The binder, an antibody Fv, covered a loop-rich surface of a bacterial DUF2237 domain-containing protein. Its footprint ran from a helix bearing a tyrosine, across an aspartate-rich loop, to an aromatic patch around a tryptophan.

Target: MIKNILGTELLACSYDPMTGAFRDGFCKYSDLDPGLHIVAAKVTEGFLEWNKARGNDLVSPKPQWSFPGLKPGDWWCICMGVWLKSKEAGHPLHLRLESCNEKMLEYVSLETLKAWEYKE

Starting design: VH: EVQLLESGGGVVQPGGSLRLSCAASGFTIRLSAMNWVRQAPGRGLEWVSAIIPSKDNTYYADSVKGRFTISRDNSKNTLYLQMNSLRAEDTAVYYCAKNSESGLGFDRDNRFSYWGQGTLVTVSS VL: DIVMTQSPLSLPVTPGEPASISCRSSQSLLPLPPFNLLDWYLQKPGQSPQLLIYLASNRASGVPDRFSGSGSGTDFTLKISRVEAEDVGVYYCMQSGQFPFTFGQGTRLEIK

This is the structural model for those sequences.
Amino acid sequence: MIKNILGTELLACSYDPMTGAFRDGFCKYSDLDPGLHIVAAKVTEGFLEWNKARGNDLVSPKPQWSFPGLKPGDWWCICMGVWLKSKEAGHPLHLRLESCNEKMLEYVSLETLKAWEYKE
Amino acid sequence: EVQLLESGGGVVQPGGSLRLSCAASGFTIRLSAMNWVRQAPGRGLEWVSAIIPSKDNTYYADSVKGRFTISRDNSKNTLYLQMNSLRAEDTAVYYCAKNSESGLGFDRDNRFSYWGQGTLVTVSS
Amino acid sequence: DIVMTQSPLSLPVTPGEPASISCRSSQSLLPLPPFNLLDWYLQKPGQSPQLLIYLASNRASGVPDRFSGSGSGTDFTLKISRVEAEDVGVYYCMQSGQFPFTFGQGTRLEIK
């Protein structure tokens, strides 16, 4: 059983857009995924614009990577380092905690991660 | 800008040891996959070792397993390769390499976008 | 281990003419389609390797459009539409689909 940061079963982050390093909807960990796409986060316009300005265009589709392009409000398995950098830069993203991979706890405390829970 | 600077190469006898360093700037080594690649004189490239961000998991080519240890010091932003029980066939220029800017949520590639200039290790009696 | 086999190993070319380099893997490089985890590097004389092509067909930043990559699964090709003197060096393919990562033997491109 793959666990989330709460110690329960990892839930799907999103099937639409179909996310995850394996494009199966889950923020799974793999040693062959050096980006650590383990953070289930809701993207915002500010985050997307900030990334585009730094040369990381997350808006345009990239079919060669099965990447549909993201819109504000989409859920996506975000790179651990990108989530940390965007938070530091004033563009934090809220989290779907049950879909956040337990590996995130190697980098950030559970208390901090719970503070960023998305609440509808 | 990303920069990688190798050091620690030199001449050593068979059975000896050396530690190579790769000083990194322009990015945080703690969150990056890092690699060592070597090239014997007049020969092709050979991947040697990788260290992965999650709990510093490590991987090695069979030719160096048990003799070489990759590691990093996150406080110094520096990658290391400890080479023990050196053999003549370990004579090479050793490069450190960084994967592309990671993890835009759309790719899993391990392409080596940044390379140092290399440091020469010569193992001879 | 995945064995990467390049051909030819030596490639003399007249300036202005095309060149083609083959790279074949002993196993498929599509552990998760559509990702061909195959990269091409150029090492110019006296220099460190530099990335040319990633994911089989995408040019790295600053690489001229006369370079193109193609192929899928086990068979990959690097093409140079019109060889220039600055293209001299050794070309390597590399797979990154599984550890250990492995390079082809290299193809030495020379102007004849």
């Amino acid at each position: 059983m793959i666990k989330n940061i709460l110690g329960t079963e990892l839930l799907a982050c999103s099937y639409d857009p179909m996310t995850g390093a394996f494009r199966d909807g889950f923020c799974k960990y793999s040693d062959l995924d050096p980006g650590l796409h383990i953070v289930a986060a809701k993207v915002t316009e500010g985050f997307l614009e900030w990334n585009k300005a730094r040369g990381n265009d997350l808006v345009s589709p990239k079919p060669q990577w099965s990447f549909p392009g993201l819109k504000p409000g989409d859920w996506w398995c975000i790179c651990m380092g990108v989530w940390l950098k965007s938070k530091e830069a004033g563009h934090p993203l809220h989290l779907r905690l049950e879909s956040c991979n337990e590996k995130m706890l190697e980098y950030v405390s559970l208390e901090t991660l719970k503070a960023w829970e998305y609440k509808e | 800008e990303v920069q990688l600077l190798e050091s620690g190469g030199g001449v050593v006898q068979p059975g000896g040891s050396l530690r190579l360093s790769c000083a990194a700037s322009g990015f945080t080594i703690r969150l990056s996959a890092m690699n060592w690649v070597r090239q014997a004189p007049g020969r092709g490239l050979e991947w040697v070792s990788a260290i992965i961000p999650s709990k510093d998991n490590t991987y090695y080519a069979d030719s160096v397993k048990g003799r070489f240890t990759i590691s990093r010091d996150n406080s110094k932003n520096t990658l290391y390769l400890q080479m023990n029980s050196l053999r003549a066939e370990d004579t090479a220029v050793y490069y450190c390499a960084k994967n592309s800017e990671s993890g835009l949520g759309f790719d899993r590639d391990n392409r080596f976008s940044y390379w140092g200039q290399g440091t020469l290790v010569t193992v001879s009696s | 281990d995945i064995v990467m086999t390049q051909s030819p190993l030596s490639l003399p070319v007249t300036p202005g003419e095309p060149a083609s380099i083959s790279c074949r893997s002993s196993q498929s490089l599509l552990p998760l389609p559509p990702f061909n985890l195959l990269d091409w590097y150029l090492q110019k004389p006296g220099q460190s390797p530099q990335l040319l092509i990633y994911l089989a067909s995408n040019r790295a930043s600053g690489v001229p459009d006369r370079f193109s990559g193609s192929g899928s699964g086990t068979d990959f090709t690097l093409k140079i539409s019109r060889v220039e003197a600055e293209d001299v060096g050794v070309y390597y393919c590399m797979q990154s689909g599984q550890f250990p990562f492995t390079f082809g033997q290299g193809t030495r491109l020379e102007i004849k």

All structures and binding effects described here were computed, not measured. Numbering is sequential along each chain rather than by an antibody scheme. Binder residues are labelled heavy or light, and unlabelled residues belong to the target. Each trial altered the working design, the best one up to that point, and was compared with it.

Trial 1 combined heavy L104Y/F106M with light Y54F. The leucine had touched N56, the phenylalanine R23, L58, K62, W65 and F67, and the tyrosine W65. The set was predicted to be neutral and was not kept. Heavy M106 retained only R23 and W65, while heavy Y104 took up L58, K62 and W65, so one ring may have compensated for the other.

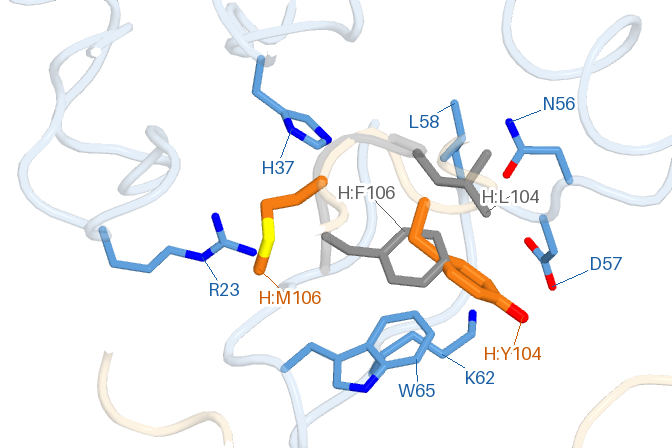
Heavy L104Y/F106M near L58, K62 and W65, with old side chains gray, new ones orange and target residues blue. Only one of the repeated predictions is pictured each time, with dashes for its possible hydrogen bonds; the text goes by what most predictions agree on, which may be fewer bonds.

Trial 2 paired heavy P53W with light Q98I. The proline had rested on L36 and hydrogen-bonded through its backbone to Y107, while the glutamine grazed L32. Predicted binding was weaker. No reliable pose emerged, though tryptophan could plausibly have crowded the site or reshaped CDR-H2.

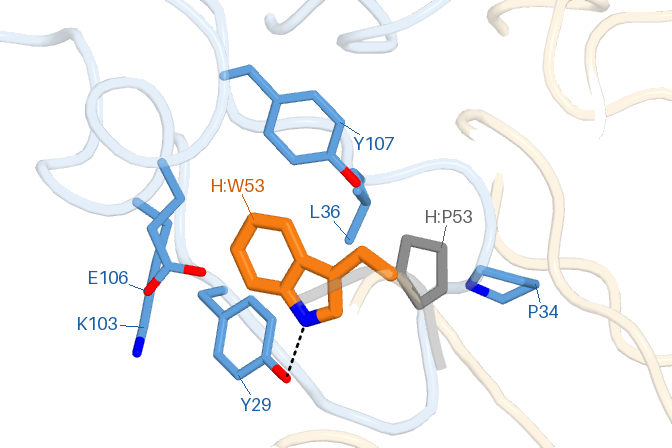
Heavy P53W with P34, L36 and Y107.

In trial 3, heavy I52V/R108Y joined light L32R. The isoleucine had lain against D31 and the arginine against A21, F22 and D33, while the leucine had no lasting contact. This variant was predicted to bind more tightly and became the working design. Heavy V52 kept D31, heavy Y108 settled on L32, and light R32 reached F22. Sharing those hydrophobic residues between the chains may have helped, but no swap was isolated.

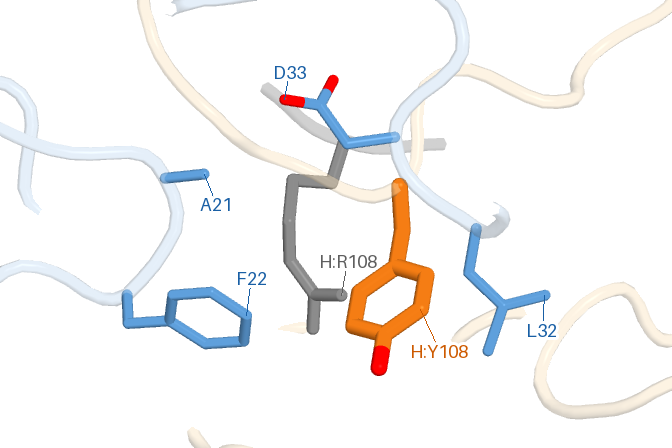
Heavy R108Y with A21, F22, L32 and D33.

Trial 4 tested heavy S54G/G105L with light F99G. The serine had touched Y29 and hydrogen-bonded to K103 and E106, the glycine had brushed H37 and W76, and the phenylalanine had covered D31 and L32. The swaps were predicted to be severely damaging. The variant could not be placed with confidence, but lost hydrogen bonds, a missing ring and extra bulk in CDR-H3 were all possible causes.

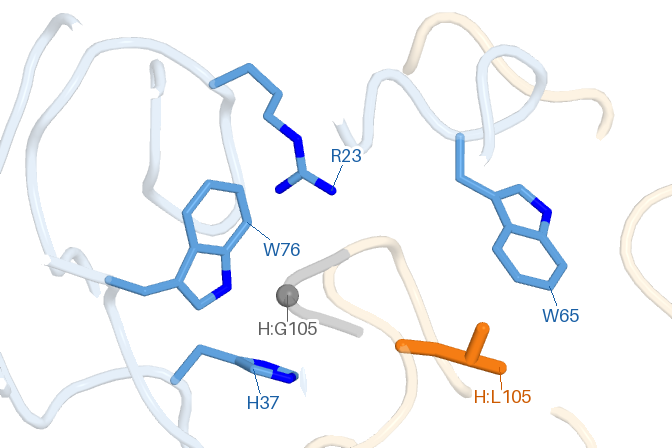
Heavy G105L laid onto the earlier design's pose, with H37, W65 and W76.

Trial 5 introduced heavy N99I/E101W in CDR-H3, where the asparagine had met P34 and the glutamate had just reached K85. Both together were predicted to be tolerated, without being adopted. The pose shifted: heavy I99 had no steady partner, heavy W101 skimmed P34, and heavy Y108 and heavy N110 lost L32. The contacts did not explain why this cost so little.

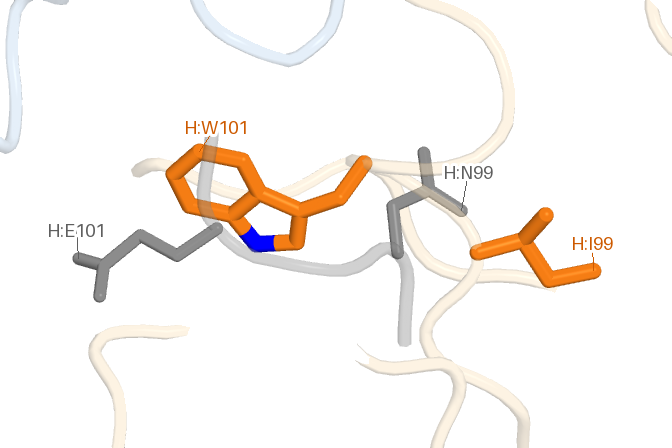
Heavy N99I/E101W, with the old binder laid onto the new pose.

Trial 6 enlarged three residues that touched W65, through heavy F106Y and light F35W/L55F. Predicted binding was about the same, so the working design stood. All three still met W65, with heavy Y106 adding L58, K62 and F67 and light W35 adding R23. The patch seemed to accommodate larger aromatics without rewarding them.

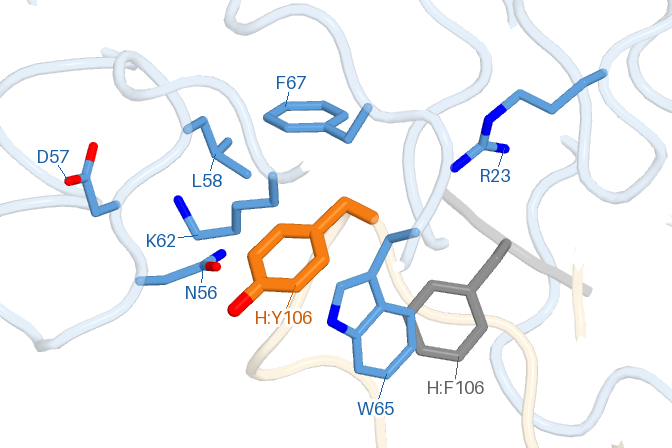
Heavy F106Y with L58, K62, W65 and F67, the old binder laid onto the new pose.

Heavy G105R and light S96Y/G97Y made up trial 7. The heavy glycine had lightly touched H37 and W76, and both light residues had grazed L32. The variant was predicted to bind more weakly. The arginine only brushed H37 and W65, the tyrosines still only grazed L32, and heavy Y108 lost its hold there. The added bulk apparently disturbed packing without replacing it.

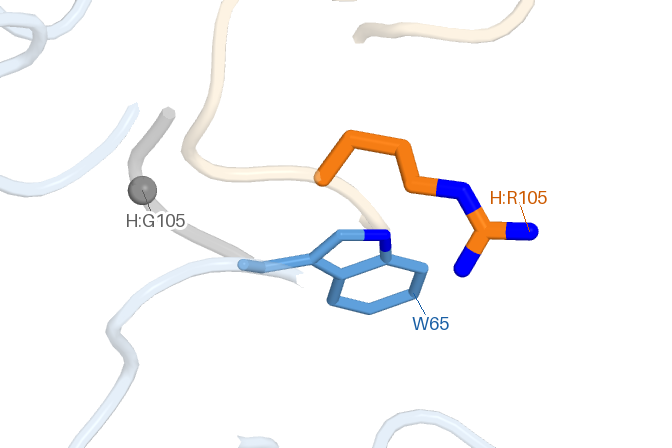
Heavy G105R with W65, the old binder laid onto the new pose.

Trial 8 made the swaps heavy Y108E and light S96W, where the tyrosine had leaned on L32 and the serine had barely reached it. The pair was predicted to be neutral and was set aside. Salt bridges formed from heavy E108 to R23 and from heavy E101 to K85, and the heavy G105 backbone bonded to N56. Charged groups must shed water to pair, which may have limited the gain.

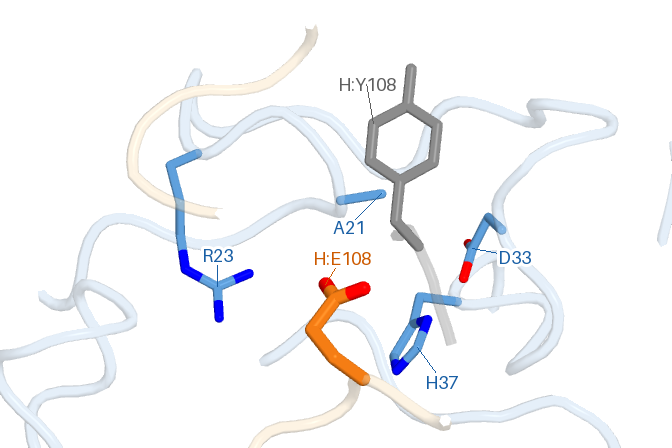
Heavy Y108E with R23 and D33, the old binder laid onto the new pose.

In trial 9, heavy S102G/Y108R replaced a serine with no steady contact and the same tyrosine on L32. Predicted binding hardly changed, and neither swap was kept. The restored arginine lay on A21 and F22, the glycine remained free, and heavy E101 paired with K85. In this setting, heavy position 108 appeared to accept several chemistries, each finding different partners.

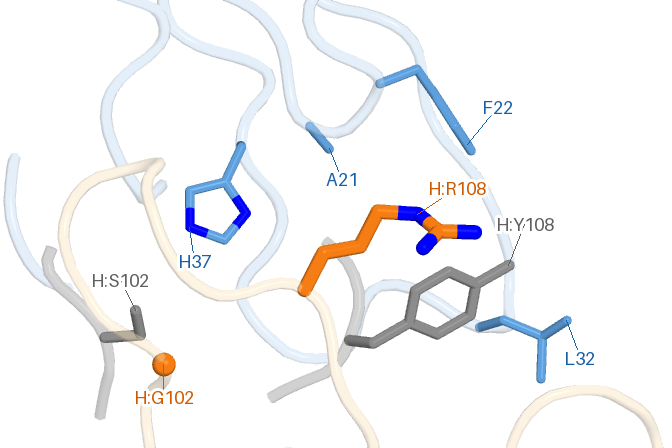
Heavy S102G/Y108R with A21, F22, L32 and H37.

Trial 10 applied heavy V52K/P53R/L104F. The valine had touched D31, the proline L36 and Y107, and the leucine, faintly, N56 and L58. Predicted binding was far weaker. With no trustworthy pose, one guess was that two long, positive side chains fitted poorly in CDR-H2 despite the acidic residues nearby.

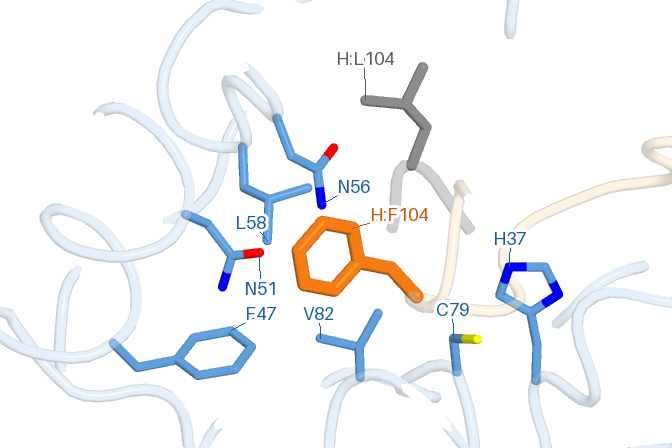
Heavy L104F laid onto the earlier design's pose, with N56, L58 and V82.

Trial 11 combined heavy G103A with light F35I/F99I/F101L. The glycine had skimmed N56, while light F35 had met W65, light F99 both D31 and L32, and light F101 L32. The set was predicted to be strongly deleterious. It gave no dependable pose, but branched side chains may have been poor substitutes for three flat rings.

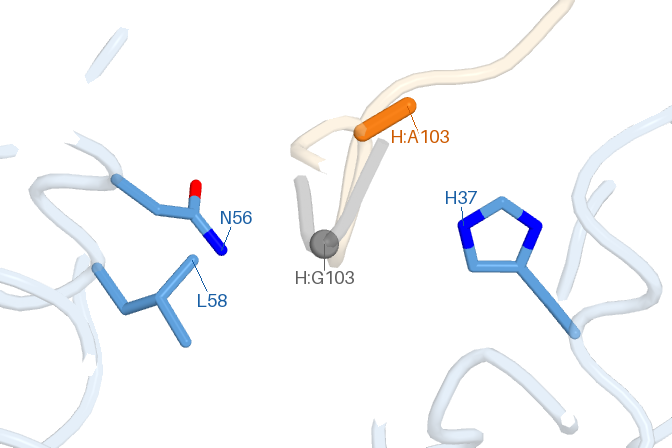
Heavy G103A with H37, N56 and L58.

Trial 12, heavy S100A/D107T, changed two CDR-H3 residues that lacked steady target contacts. It was predicted to be beneficial, and both swaps entered the working design. Heavy T107 now touched F22, while heavy A100 still had no partner. An uncharged side chain with a methyl group probably suited that aromatic neighbor better than aspartate, although the alanine may also have influenced loop shape.

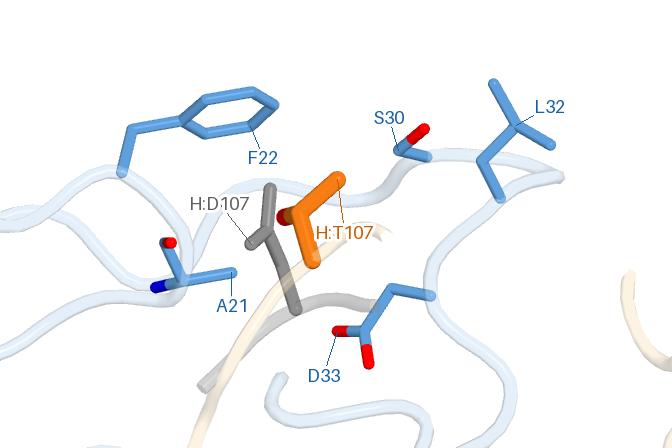
Heavy D107T with A21, F22 and D33.

Trial 13 tested heavy A33F/N57S/S102G. The alanine had sat on P34, the asparagine had hydrogen-bonded to D31, and the serine's backbone by now bonded to H37. The variant was predicted to bind much more weakly. Heavy F33 reached only P34, heavy S57 merely grazed D31, and heavy G102 brushed G35 and C79, while heavy S54 stopped packing against K103. Losing both hydrogen bonds with no new partner for the ring was a likely cost.

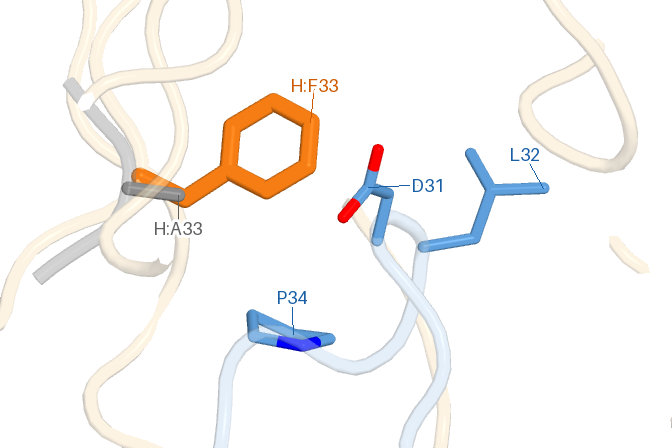
Heavy A33F with D31, L32 and P34.

Trial 14 put heavy A33F/K55G/N57S with light Y54R. The alanine and asparagine had the same partners, P34 and D31. The lysine had bonded through its backbone to E106 but sat near the like-charged K103, and the framework tyrosine had touched W65. This combination was predicted to be advantageous and became the working design.

Heavy F33 now spread over D31, D33, P34 and L36, and heavy S57 hydrogen-bonded to D31. Heavy T107 gained a backbone bond to H37, and heavy Y108 reached A21. Against that, heavy G55 and light R54 had no steady contacts, heavy P53 left L36 and Y107, heavy R30 lost its bond to E106, and heavy D56 approached that like-charged glutamate. Removing the lysine may have eased repulsion and let the ring settle, though keeping heavy S102 or changing the light chain could also explain the contrast with trial 13.

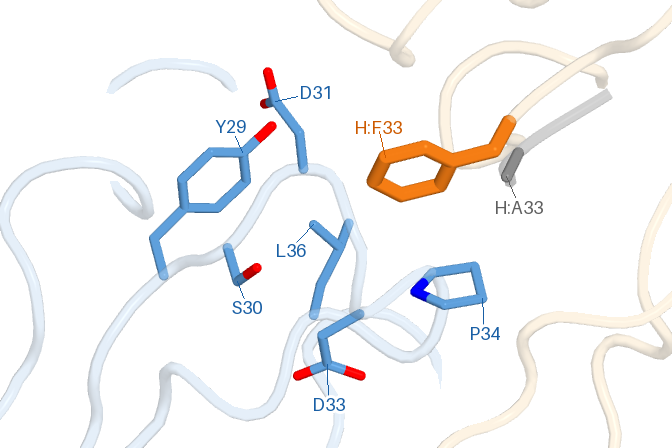
Heavy A33F with D31, D33, P34 and L36.

In trial 15, heavy R30W/N99L replaced an arginine that lay on Y107 and bonded to its backbone, and an asparagine touching P34. Predicted binding became much weaker. Heavy W30 kept the packing without the bond, heavy L99 lost contact, and the pose moved. Heavy P53 regained its partners and heavy L31 met L84, but heavy F33 lost D31, D33 and L36. Since heavy N99I had been tolerated in trial 5, the missing arginine or displaced ring seemed the likelier cause.

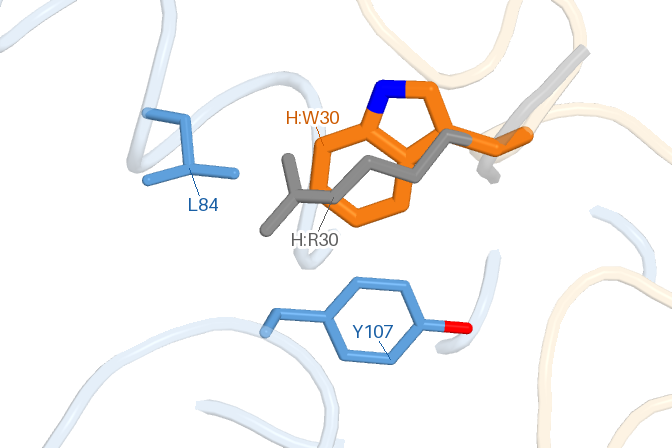
Heavy R30W with L84 and Y107.

Trial 16 joined heavy Y59W/G103D to light F99V. The tyrosine had packed against and hydrogen-bonded to D31, the glycine had brushed N56, C79 and V82, and the phenylalanine had covered D31 and L32. The swaps were predicted to be highly damaging. Heavy D103 formed a salt bridge with target R54, but heavy W59 lost the hydrogen bond and light V99 had no steady contact. The losses around D31 probably outweighed the new charge pair.

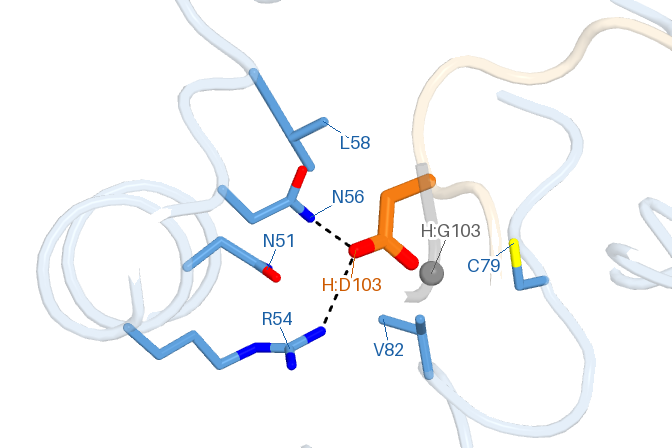
Heavy G103D with target R54, N56, C79 and V82.

Trial 17 made the reversions heavy F33A/Y108R. The phenylalanine had spanned D31, D33, P34 and L36, and the tyrosine A21, L32 and D33. The variant was predicted to bind far more weakly. The alanine kept only P34 and the arginine only D33, while heavy L31 traded M80 for G81 and L84, and heavy R30 bonded to E106 again. Heavy Y108R had been tolerated in trial 9, which pointed toward the lost phenylalanine, although the background differed.

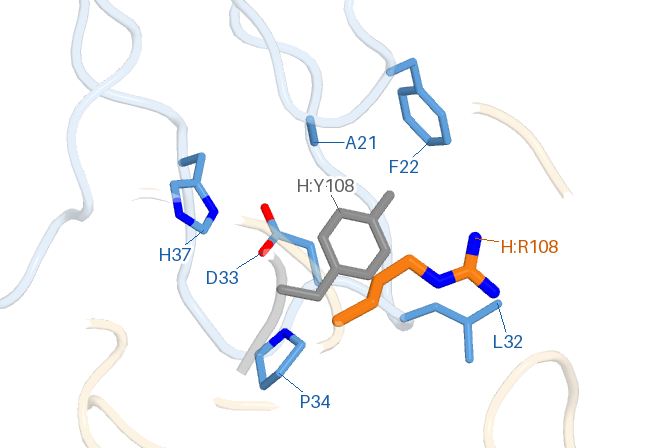
Heavy Y108R with A21, L32 and D33.

The best design overall came from trial 14 and carried heavy A33F/I52V/K55G/N57S/S100A/D107T/R108Y with light L32R/Y54R. It was predicted to bind far more tightly than the start, with a confidently modelled interface.

Final design: VH: EVQLLESGGGVVQPGGSLRLSCAASGFTIRLSFMNWVRQAPGRGLEWVSAIVPSGDSTYYADSVKGRFTISRDNSKNTLYLQMNSLRAEDTAVYYCAKNAESGLGFTYDNRFSYWGQGTLVTVSS VL: DIVMTQSPLSLPVTPGEPASISCRSSQSLLPRPPFNLLDWYLQKPGQSPQLLIRLASNRASGVPDRFSGSGSGTDFTLKISRVEAEDVGVYYCMQSGQFPFTFGQGTRLEIK

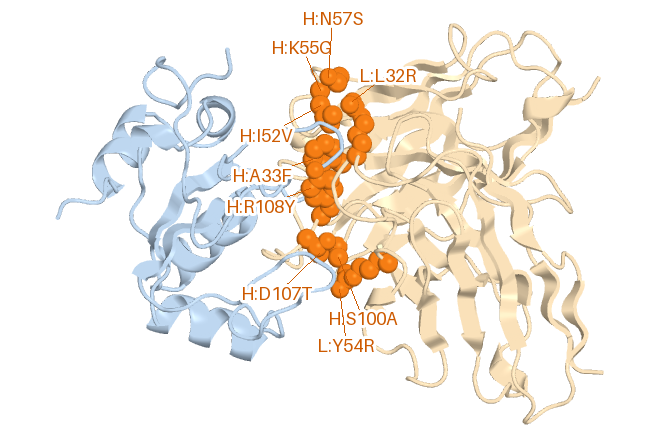
The whole final complex, with the target pale blue, the binder pale orange and side chains that differ from the start as orange spheres.

The predictions favored aromatic cover over the target loop from D31 to L36, supplied by heavy F33, heavy Y108, light F99 and light F101, with hydroxyl-bearing heavy S57 and heavy Y59 bonding to D31. They favored heavy F33 only in suitable company, here including heavy G55, heavy S102 and light R54. Around this core, the preferred design had heavy R30 and heavy L31 on Y107, compact heavy V52 against D31, and an uncharged heavy T107 in a CDR-H3 whose backbone bonded to R23, H37 and W76. Heavy F106 and light F35 covered W65, where larger rings brought no predicted gain.

The predictions disfavored every variant that replaced light F99 with a non-aromatic residue, put bulk at heavy P53, or gave heavy G103 or heavy G105 a side chain, although none of these swaps was tested alone. Added salt bridges never accompanied a predicted improvement, so the better prospect was close packing and preserved hydrogen bonds around D31.